Biochemist: The target is an Ig-like domain-containing protein from Gammaproteobacteria, possibly one domain of it. Its site combines a strand surface, a helical stretch and nearby loops. The binder is a 72-residue minibinder.

Target sequence: MDARKSLFATLAIAACFATGAVYAGPAVTVTFKHVGSADSDEAKYIITNSNETSTNMNASPKPDTTVDAGARDSYRVQSNISPDMNYASVRYTIGSKTCAFSTTYSNTIGAGGVKVPKWNKSATPSGGATCTATITSTNFSTHEWAVQFTMK

Starting binder: LSRIQEIANFLQTFYDNNKDELKSGSKSKSAATAYEKASSIVKEKGDSGSDEAADELIDVLKQFIRELREEQ

Folding the sequences together gives this model.
């Protein structure tokens, strides 16, 4: 099997790819942790809206559809919309409990005419859920960041 | 999903991330104005592959974010 012989196709794709890659912003590494007790139902990753659909499309690896109590899942999300923007929007259920999580990056002009990077996060509980979101790291050179979402 | 639709999804996610700040009077008004303008671009040009329309939407969002931060 000699798929490696296609390196010339890679060069042609790189020319087309340059058009698309110019819009990529910094990636976010998402970690979801199911912090429920050992006898809790599994968490289910669900998609309910366009933001969550896009996040799934932009994720690598794709989020696991289920996460057992005490377990976690991790995935990298990168949109190709602007070097100055990225986002992730994900949703989990444990039985009737729901957590809607999100995180954003923007890099826009601040006072003095210099771009100012900002990272933000949100966790919205319903159905008796406890949801947390924490930015666990930022890279000041690349602006890539990591976020931890927890649910019980 | 087109680049314009992806930018619209960013705007919605940004609203969710910043909803407490957006509840202030002047920030809420600025956010509503930007959202209406962004929605108009998406409705008119959302199915096109046009990078020009996407860049127009990015400019609207950048102005909105700048105004939200009170740095203009």

How do they meet?

Structural biologist: Binder helix 1 runs past target N51, S54, I81, Y87 and T104, while helix 3 lies against target M85 and T108. All the structures and binding effects here are computed, not measured. Each round mutates the baseline, the best binder so far.

Biochemist: What does N9I/T13N do?

Structural biologist: It is predicted to weaken binding sharply, and no reliable complex emerges. In the baseline's helix 1, N9 hydrogen-bonds to target S50 and S54, and T13 to target N51. Isoleucine cannot make such side-chain bonds, a plausible cost, but either mutation could be responsible.

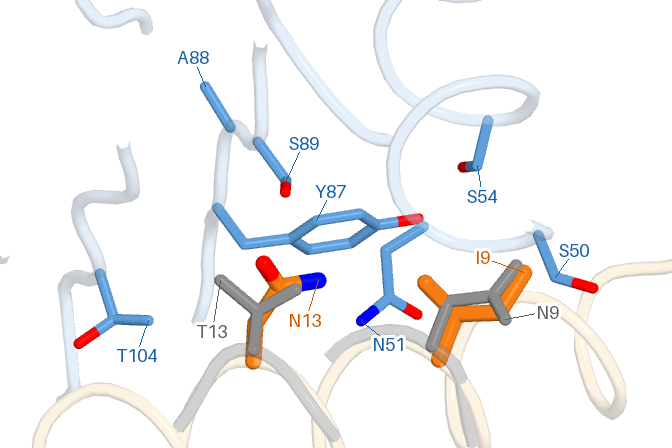
N9I/T13N near target S50, N51, S54 and Y87, with old side chains gray, new ones orange and target residues blue. Only one of the repeated predictions is pictured each time, with dashes for its possible hydrogen bonds; the text goes by what most predictions agree on, which may be fewer bonds.

Biochemist: And F10M/T13V/R69Y?

Structural biologist: That underperforms in silico. M10 keeps most of the phenylalanine's contacts but misses target T104. V13 loses T104 too, and lacks the hydroxyl that bonded to target N51. In helix 3, Y69 trades arginine's bonds to target S106, T108 and V116 for one to N120. Any of these losses could matter.

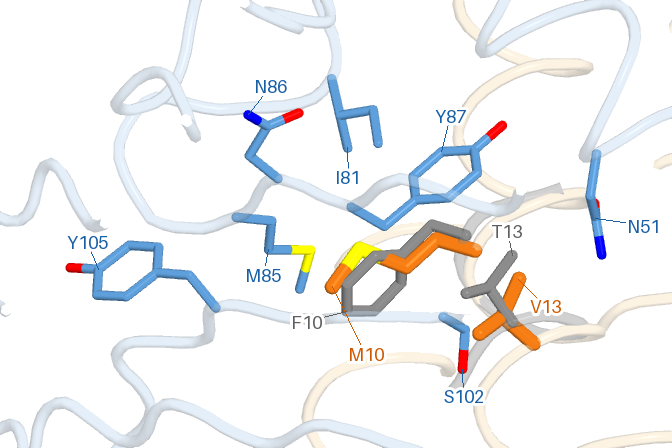
F10M/T13V with target N51, I81, M85 and Y87.

Biochemist: What about N17I alone?

Structural biologist: Predicted binding is about unchanged. N17, in helix 1, hydrogen-bonds to target S102, T104 and K121. Isoleucine gives up those bonds but lies against the same patch and reaches target S122, so packing seems to compensate.

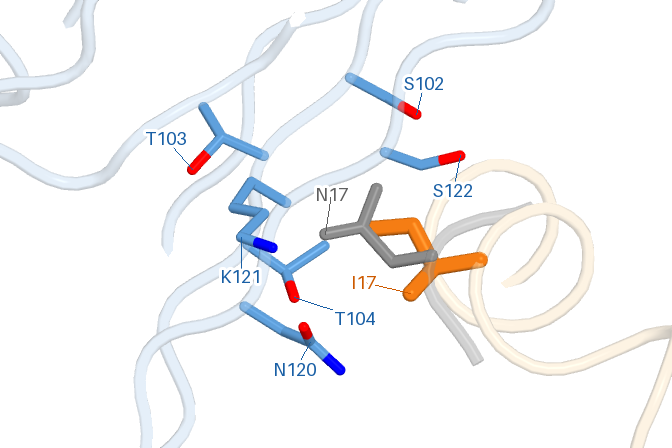
N17I beside target S102, T104, N120, K121 and S122.

Biochemist: How does F10R/E71R fare?

Structural biologist: This variant is expected to be a much weaker binder, with no dependable pose. F10 normally nestles among target I81, M85, N86, Y87 and T104, while E71 has no stable contact. Putting a charge in that largely nonpolar patch is the likelier problem, though it isn't isolated.

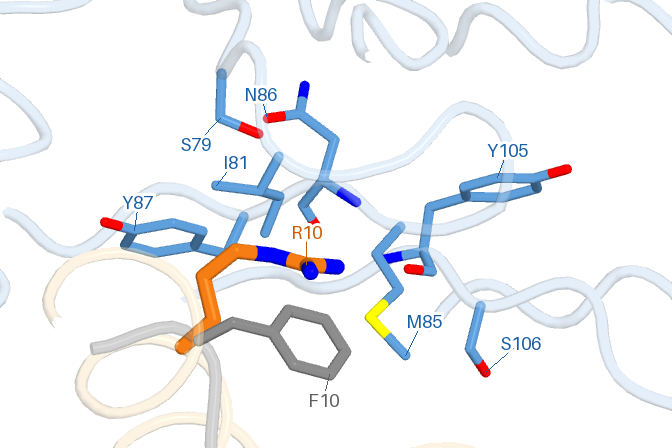
F10R laid onto the earlier design's pose, near target I81, M85 and Y87.

Biochemist: Take K23E/I58V/L61I.

Structural biologist: It outperforms in silico and becomes the baseline. In helix 3, V58 still touches target S82 and M85, and I61 still touches M85. Binder position 23 makes no lasting contact either way. Binder E6 gains contacts with target M57 and Y87, perhaps through a small shift in seating, but the contacts don't show which mutation helps.

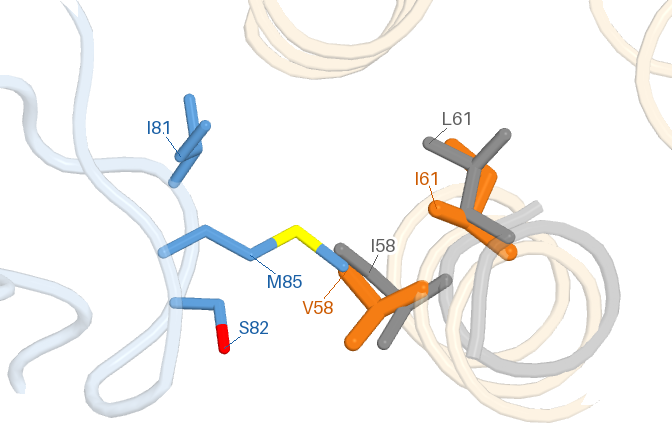
I58V/L61I against target I81, S82 and M85.

Biochemist: What comes of L1Q/D16E/R66N?

Structural biologist: It performs about the same in silico, so the baseline stays. At the binder's tip, Q1 replaces packing on target S54 with a hydrogen bond. Position 16 only grazes target S122 either way, and N66 exchanges contact with target I109 for a bond to T108. These look like even trades.

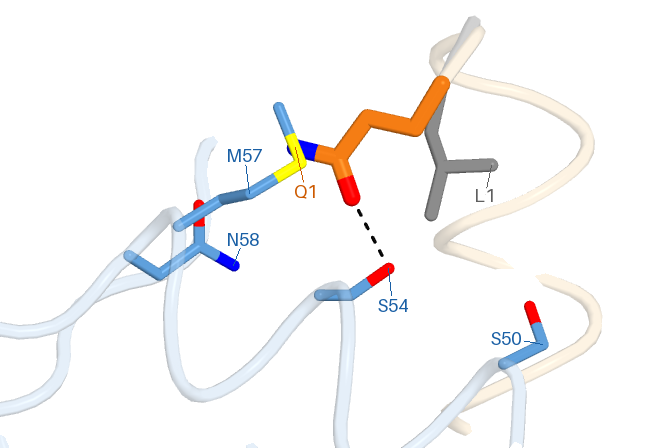
L1Q near target S54, M57 and N58.

Biochemist: And L22T/K37I/V58I?

Structural biologist: The combination is predicted to impair binding. Binder positions 22 and 37 have no consistent target contact before or after. The restored I58 only brushes target S82 and M85, where valine packed, and binder E6 loses its contacts with target S54, M57 and Y87. Valine may fit better, though the other mutations could disturb the binder's fold.

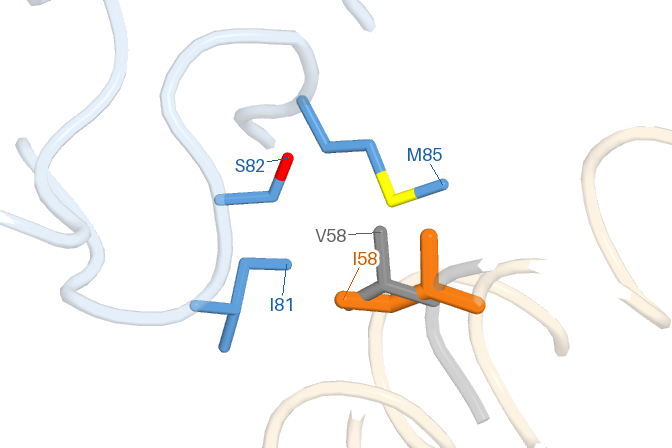
V58I beside target I81, S82 and M85.

Biochemist: What happens with T13F/I61L/R69E?

Structural biologist: We get what is expected to be a weaker binder. F13 reaches target S102 but loses the bond to N51 and the packing on Y87. L61 still meets target M85. E69 forms a salt bridge with target K118 while surrendering bonds to S106 and T108, so a favorable charge pair doesn't rescue this set.

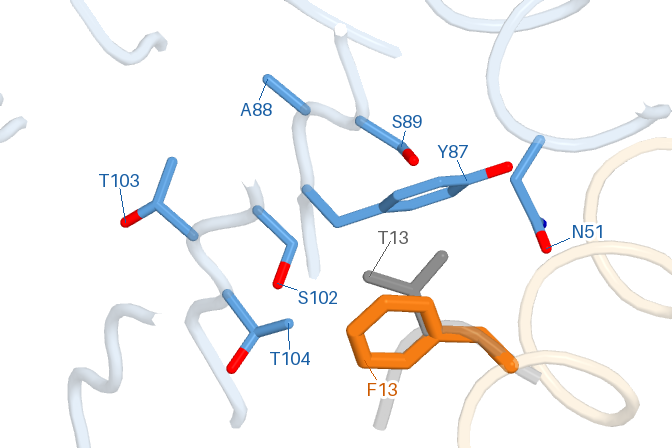
T13F among target N51, Y87, S102 and T104.

Biochemist: How about T13N/I65Y/R66L?

Structural biologist: It underperforms badly in silico, yielding no trustworthy pose. In the baseline, T13 contacts target N51, Y87 and T104, I65 rests on target T108, and R66 on I109. Tyrosine might crowd its spot, but without a pose I can't separate the three effects.

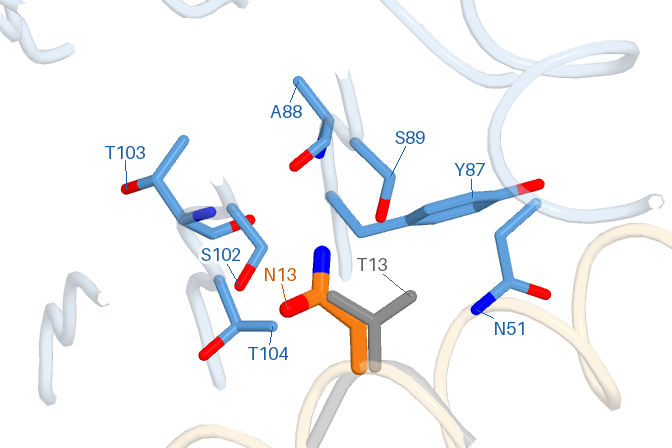
T13N laid onto the earlier design's pose, near target N51, Y87 and T104.

Biochemist: And E6D/T13F/R69E?

Structural biologist: Those mutations are predicted to impair binding severely. The shorter D6, in helix 1, bonds to target S54, N58 and Y87 but leaves M57. F13 touches only target S102 and T104, and E69 again pairs with K118. Binder N9 also loses contacts with target S54 and Y87. The earlier T13F/R69E variant suffers less, which casts suspicion on D6, although that variant also carries I61L.

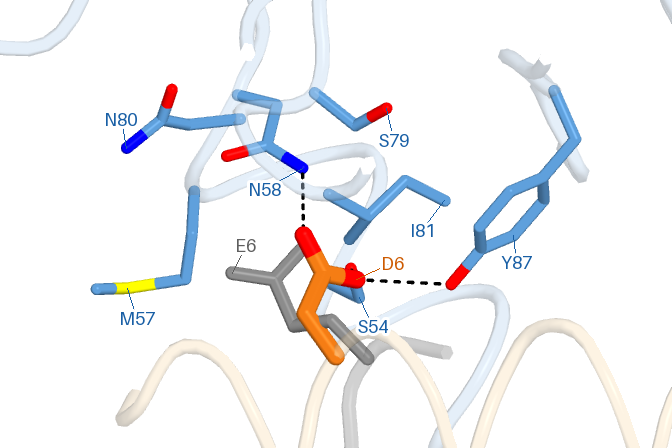
E6D with target S54, M57, N58 and Y87.

Biochemist: What does R3I/N17L/E70Q give?

Structural biologist: It is predicted to weaken binding. R3, early in helix 1, packs against target Y23 and I81 and bonds to the I81 backbone. Isoleucine keeps only the I81 packing, and binder D51 loses its bond to target Y23. L17 sheds the bonds to target S102 and T104, while Q70 gains backbone bonds to target I109 and G110. Losing arginine's reach may be part of the cost.

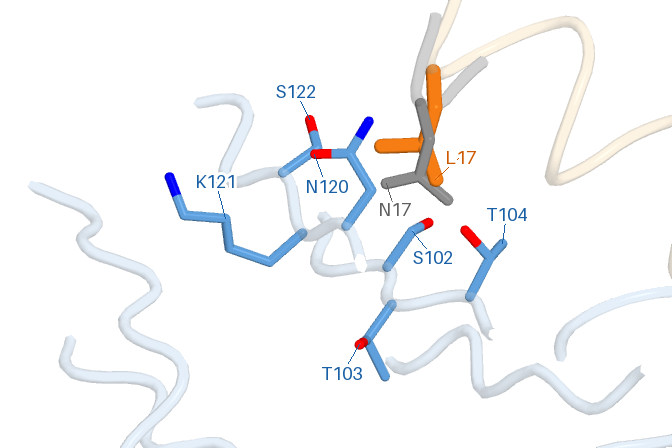
N17L near target S102, T104, K121 and S122.

Biochemist: Consider F10I/N17H/R69Y.

Structural biologist: This set underperforms in silico. Like methionine, I10 misses target T104, hinting that phenylalanine's ring spans the patch better. H17 keeps a bond to target S102 but not T104, and Y69 touches target K118 without bonding to S106 or T108. The blame could be shared.

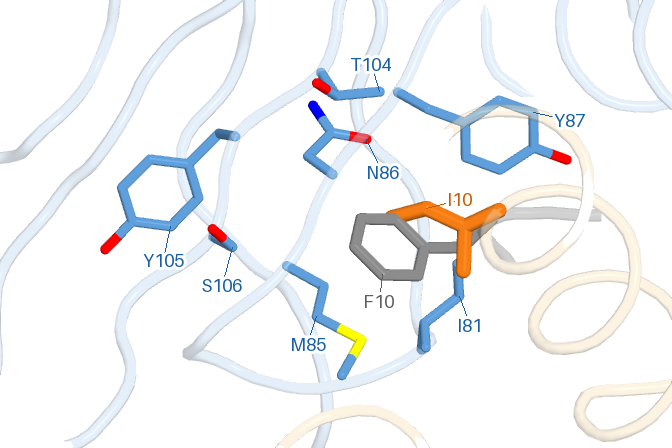
F10I against target I81, M85, N86, Y87 and T104.

Biochemist: What about E6Q by itself?

Structural biologist: It is predicted to strengthen binding, and joins the baseline. Q6 keeps the hydrogen bond to target N58 and the packing on S54, but shows no new contact to explain the gain. My inference is that a neutral amide of the same length costs less to bury than a carboxylate.

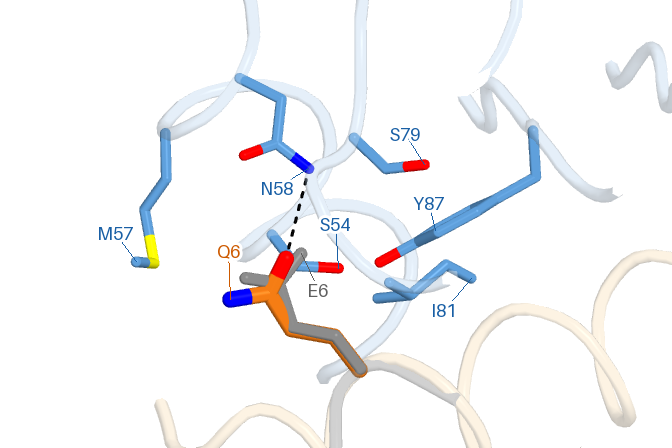
E6Q beside target S54, M57, N58 and Y87.

Biochemist: And F10W/Q12F/R69K?

Structural biologist: The result is expected to be a far weaker binder, and it finds no convincing pose. Tryptophan may be too large for F10's place by target M85 and Y87. But F12 also puts a nonpolar ring where glutamine met target N51, and K69 shortens the side chain that bonded to target S106, so the cause stays open.

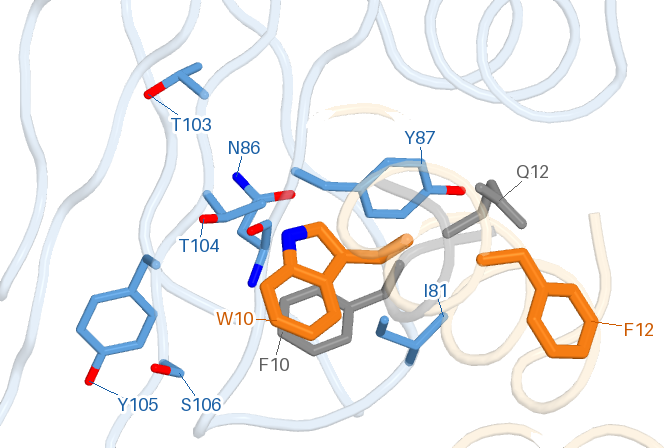
F10W/Q12F laid onto the earlier design's pose, near target I81, Y87 and T104.

Biochemist: How does Q12D/N17I do?

Structural biologist: The pair is predicted to improve binding, and both are carried forward. D12 adds a hydrogen bond to target N51, which glutamine only packed against. I17 again trades hydrogen bonds for packing across target S102 to T104 and N120 to S122. N17I alone makes little difference on the starting design, which points toward D12, but the background has changed and the two may cooperate.

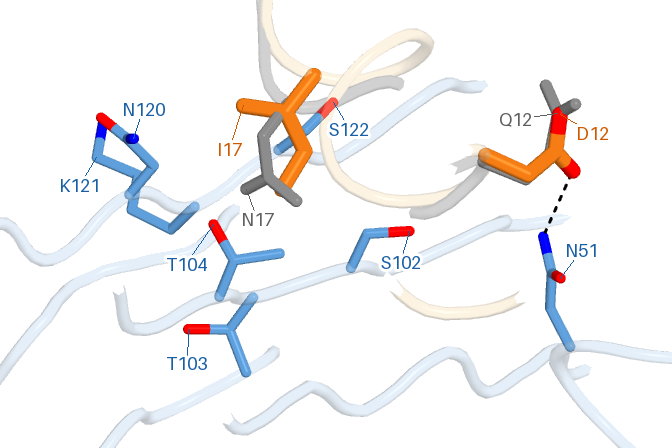
Q12D/N17I with target N51, S102, T104 and K121.

Biochemist: What is the effect of Q6L/I61Q?

Structural biologist: It underperforms by a wide margin in silico. L6 retains contact with target I81 but loses M57 and the bonds to N58 and Y87. Polar Q61 hardly reaches target M85, and binder V58 loses M85 too. Removing a polar anchor and loosening a hydrophobic contact could both contribute.

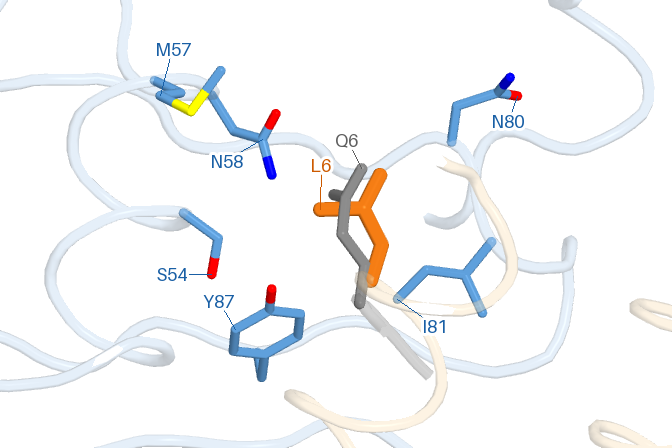
Q6L near target M57, N58, I81 and Y87.

Biochemist: And T13N on its own?

Structural biologist: That mutation is predicted to weaken binding. N13 gains hydrogen bonds to target S102 and the A88 backbone and still touches T104, but loses threonine's packing on Y87. Threonine's compact, branched shape apparently counts for more than the added bonds. T13N may therefore contribute to both earlier setbacks that include it.

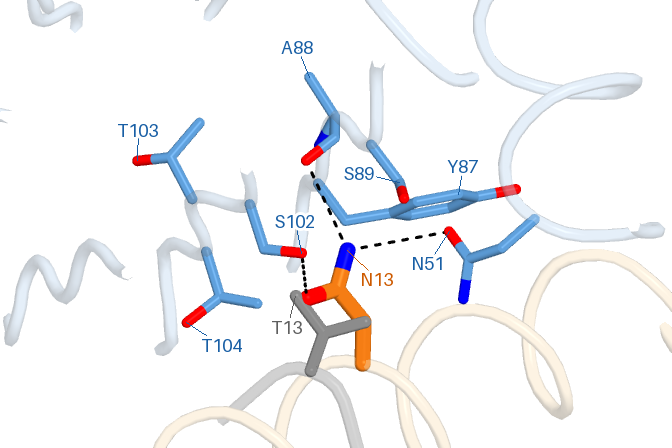
T13N among target Y87, A88, S102 and T104.

Biochemist: What about L1I/F14A/N18V?

Structural biologist: It is expected to be a weaker binder. I1 extends its packing from target S54 to T53 and M57. In helix 1, A14 and V18 replace residues that only skim the target around T104 and N120, and binder Q6 loses its backbone bond to target Y87. F14 might support the binder's own packing, but the contacts give no clear explanation.

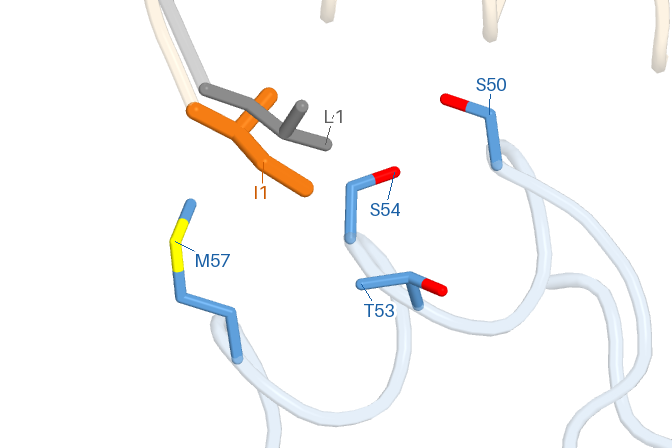
L1I beside target T53, S54 and M57.

Biochemist: Which design comes out best overall?

Structural biologist: The one carrying E6Q/Q12D/N17I/K23E/I58V/L61I. It is expected to be a much stronger binder than the start, and its modelled interface is confident.

Final binder: LSRIQQIANFLDTFYDINKDELESGSKSKSAATAYEKASSIVKEKGDSGSDEAADELVDVIKQFIRELREEQ

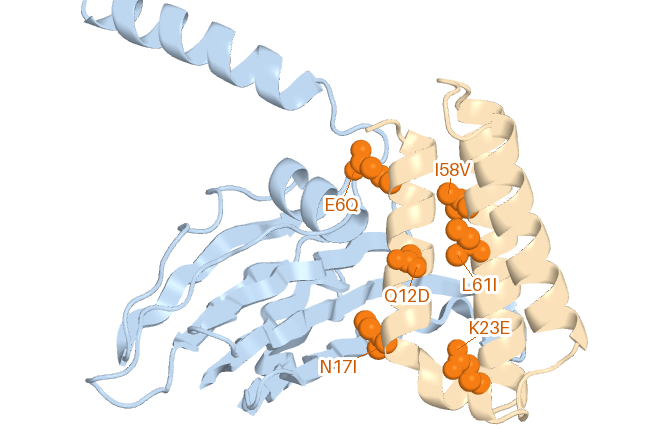
The final complex, with the target pale blue, the binder pale orange and side chains that differ from the start as orange spheres.

Biochemist: So what does this target want from a binder?

Structural biologist: The predictions favor a helix 1 that mixes polar anchors with snug packing. The clearest evidence, from single mutations, is for neutral glutamine at binder position 6, bonding to target N58, and threonine at 13, against target Y87 and T104. Position 17 accepts asparagine or isoleucine.

The rest is inferred from combined mutations. In helix 1, the models favor R3 reaching target Y23 and I81, N9 bonding to target S50 and S54, a phenylalanine at 10 over target M85 and Y87, and D12 bonding to target N51. In helix 3, they favor branched hydrophobic residues, V58 and I61, on target M85. Binder K62 keeps its salt bridge to target D84, though no round varies it.

They disfavor sets that put a charge or a different size at 10, aspartate or leucine at 6, or a polar residue at 61, and every replacement tried at 13. Sets replacing binder R69 also lose ground, although it isn't a steady contact in the final model. Above all, avoid adding a hydrogen bond at the expense of a good fit against target Y87.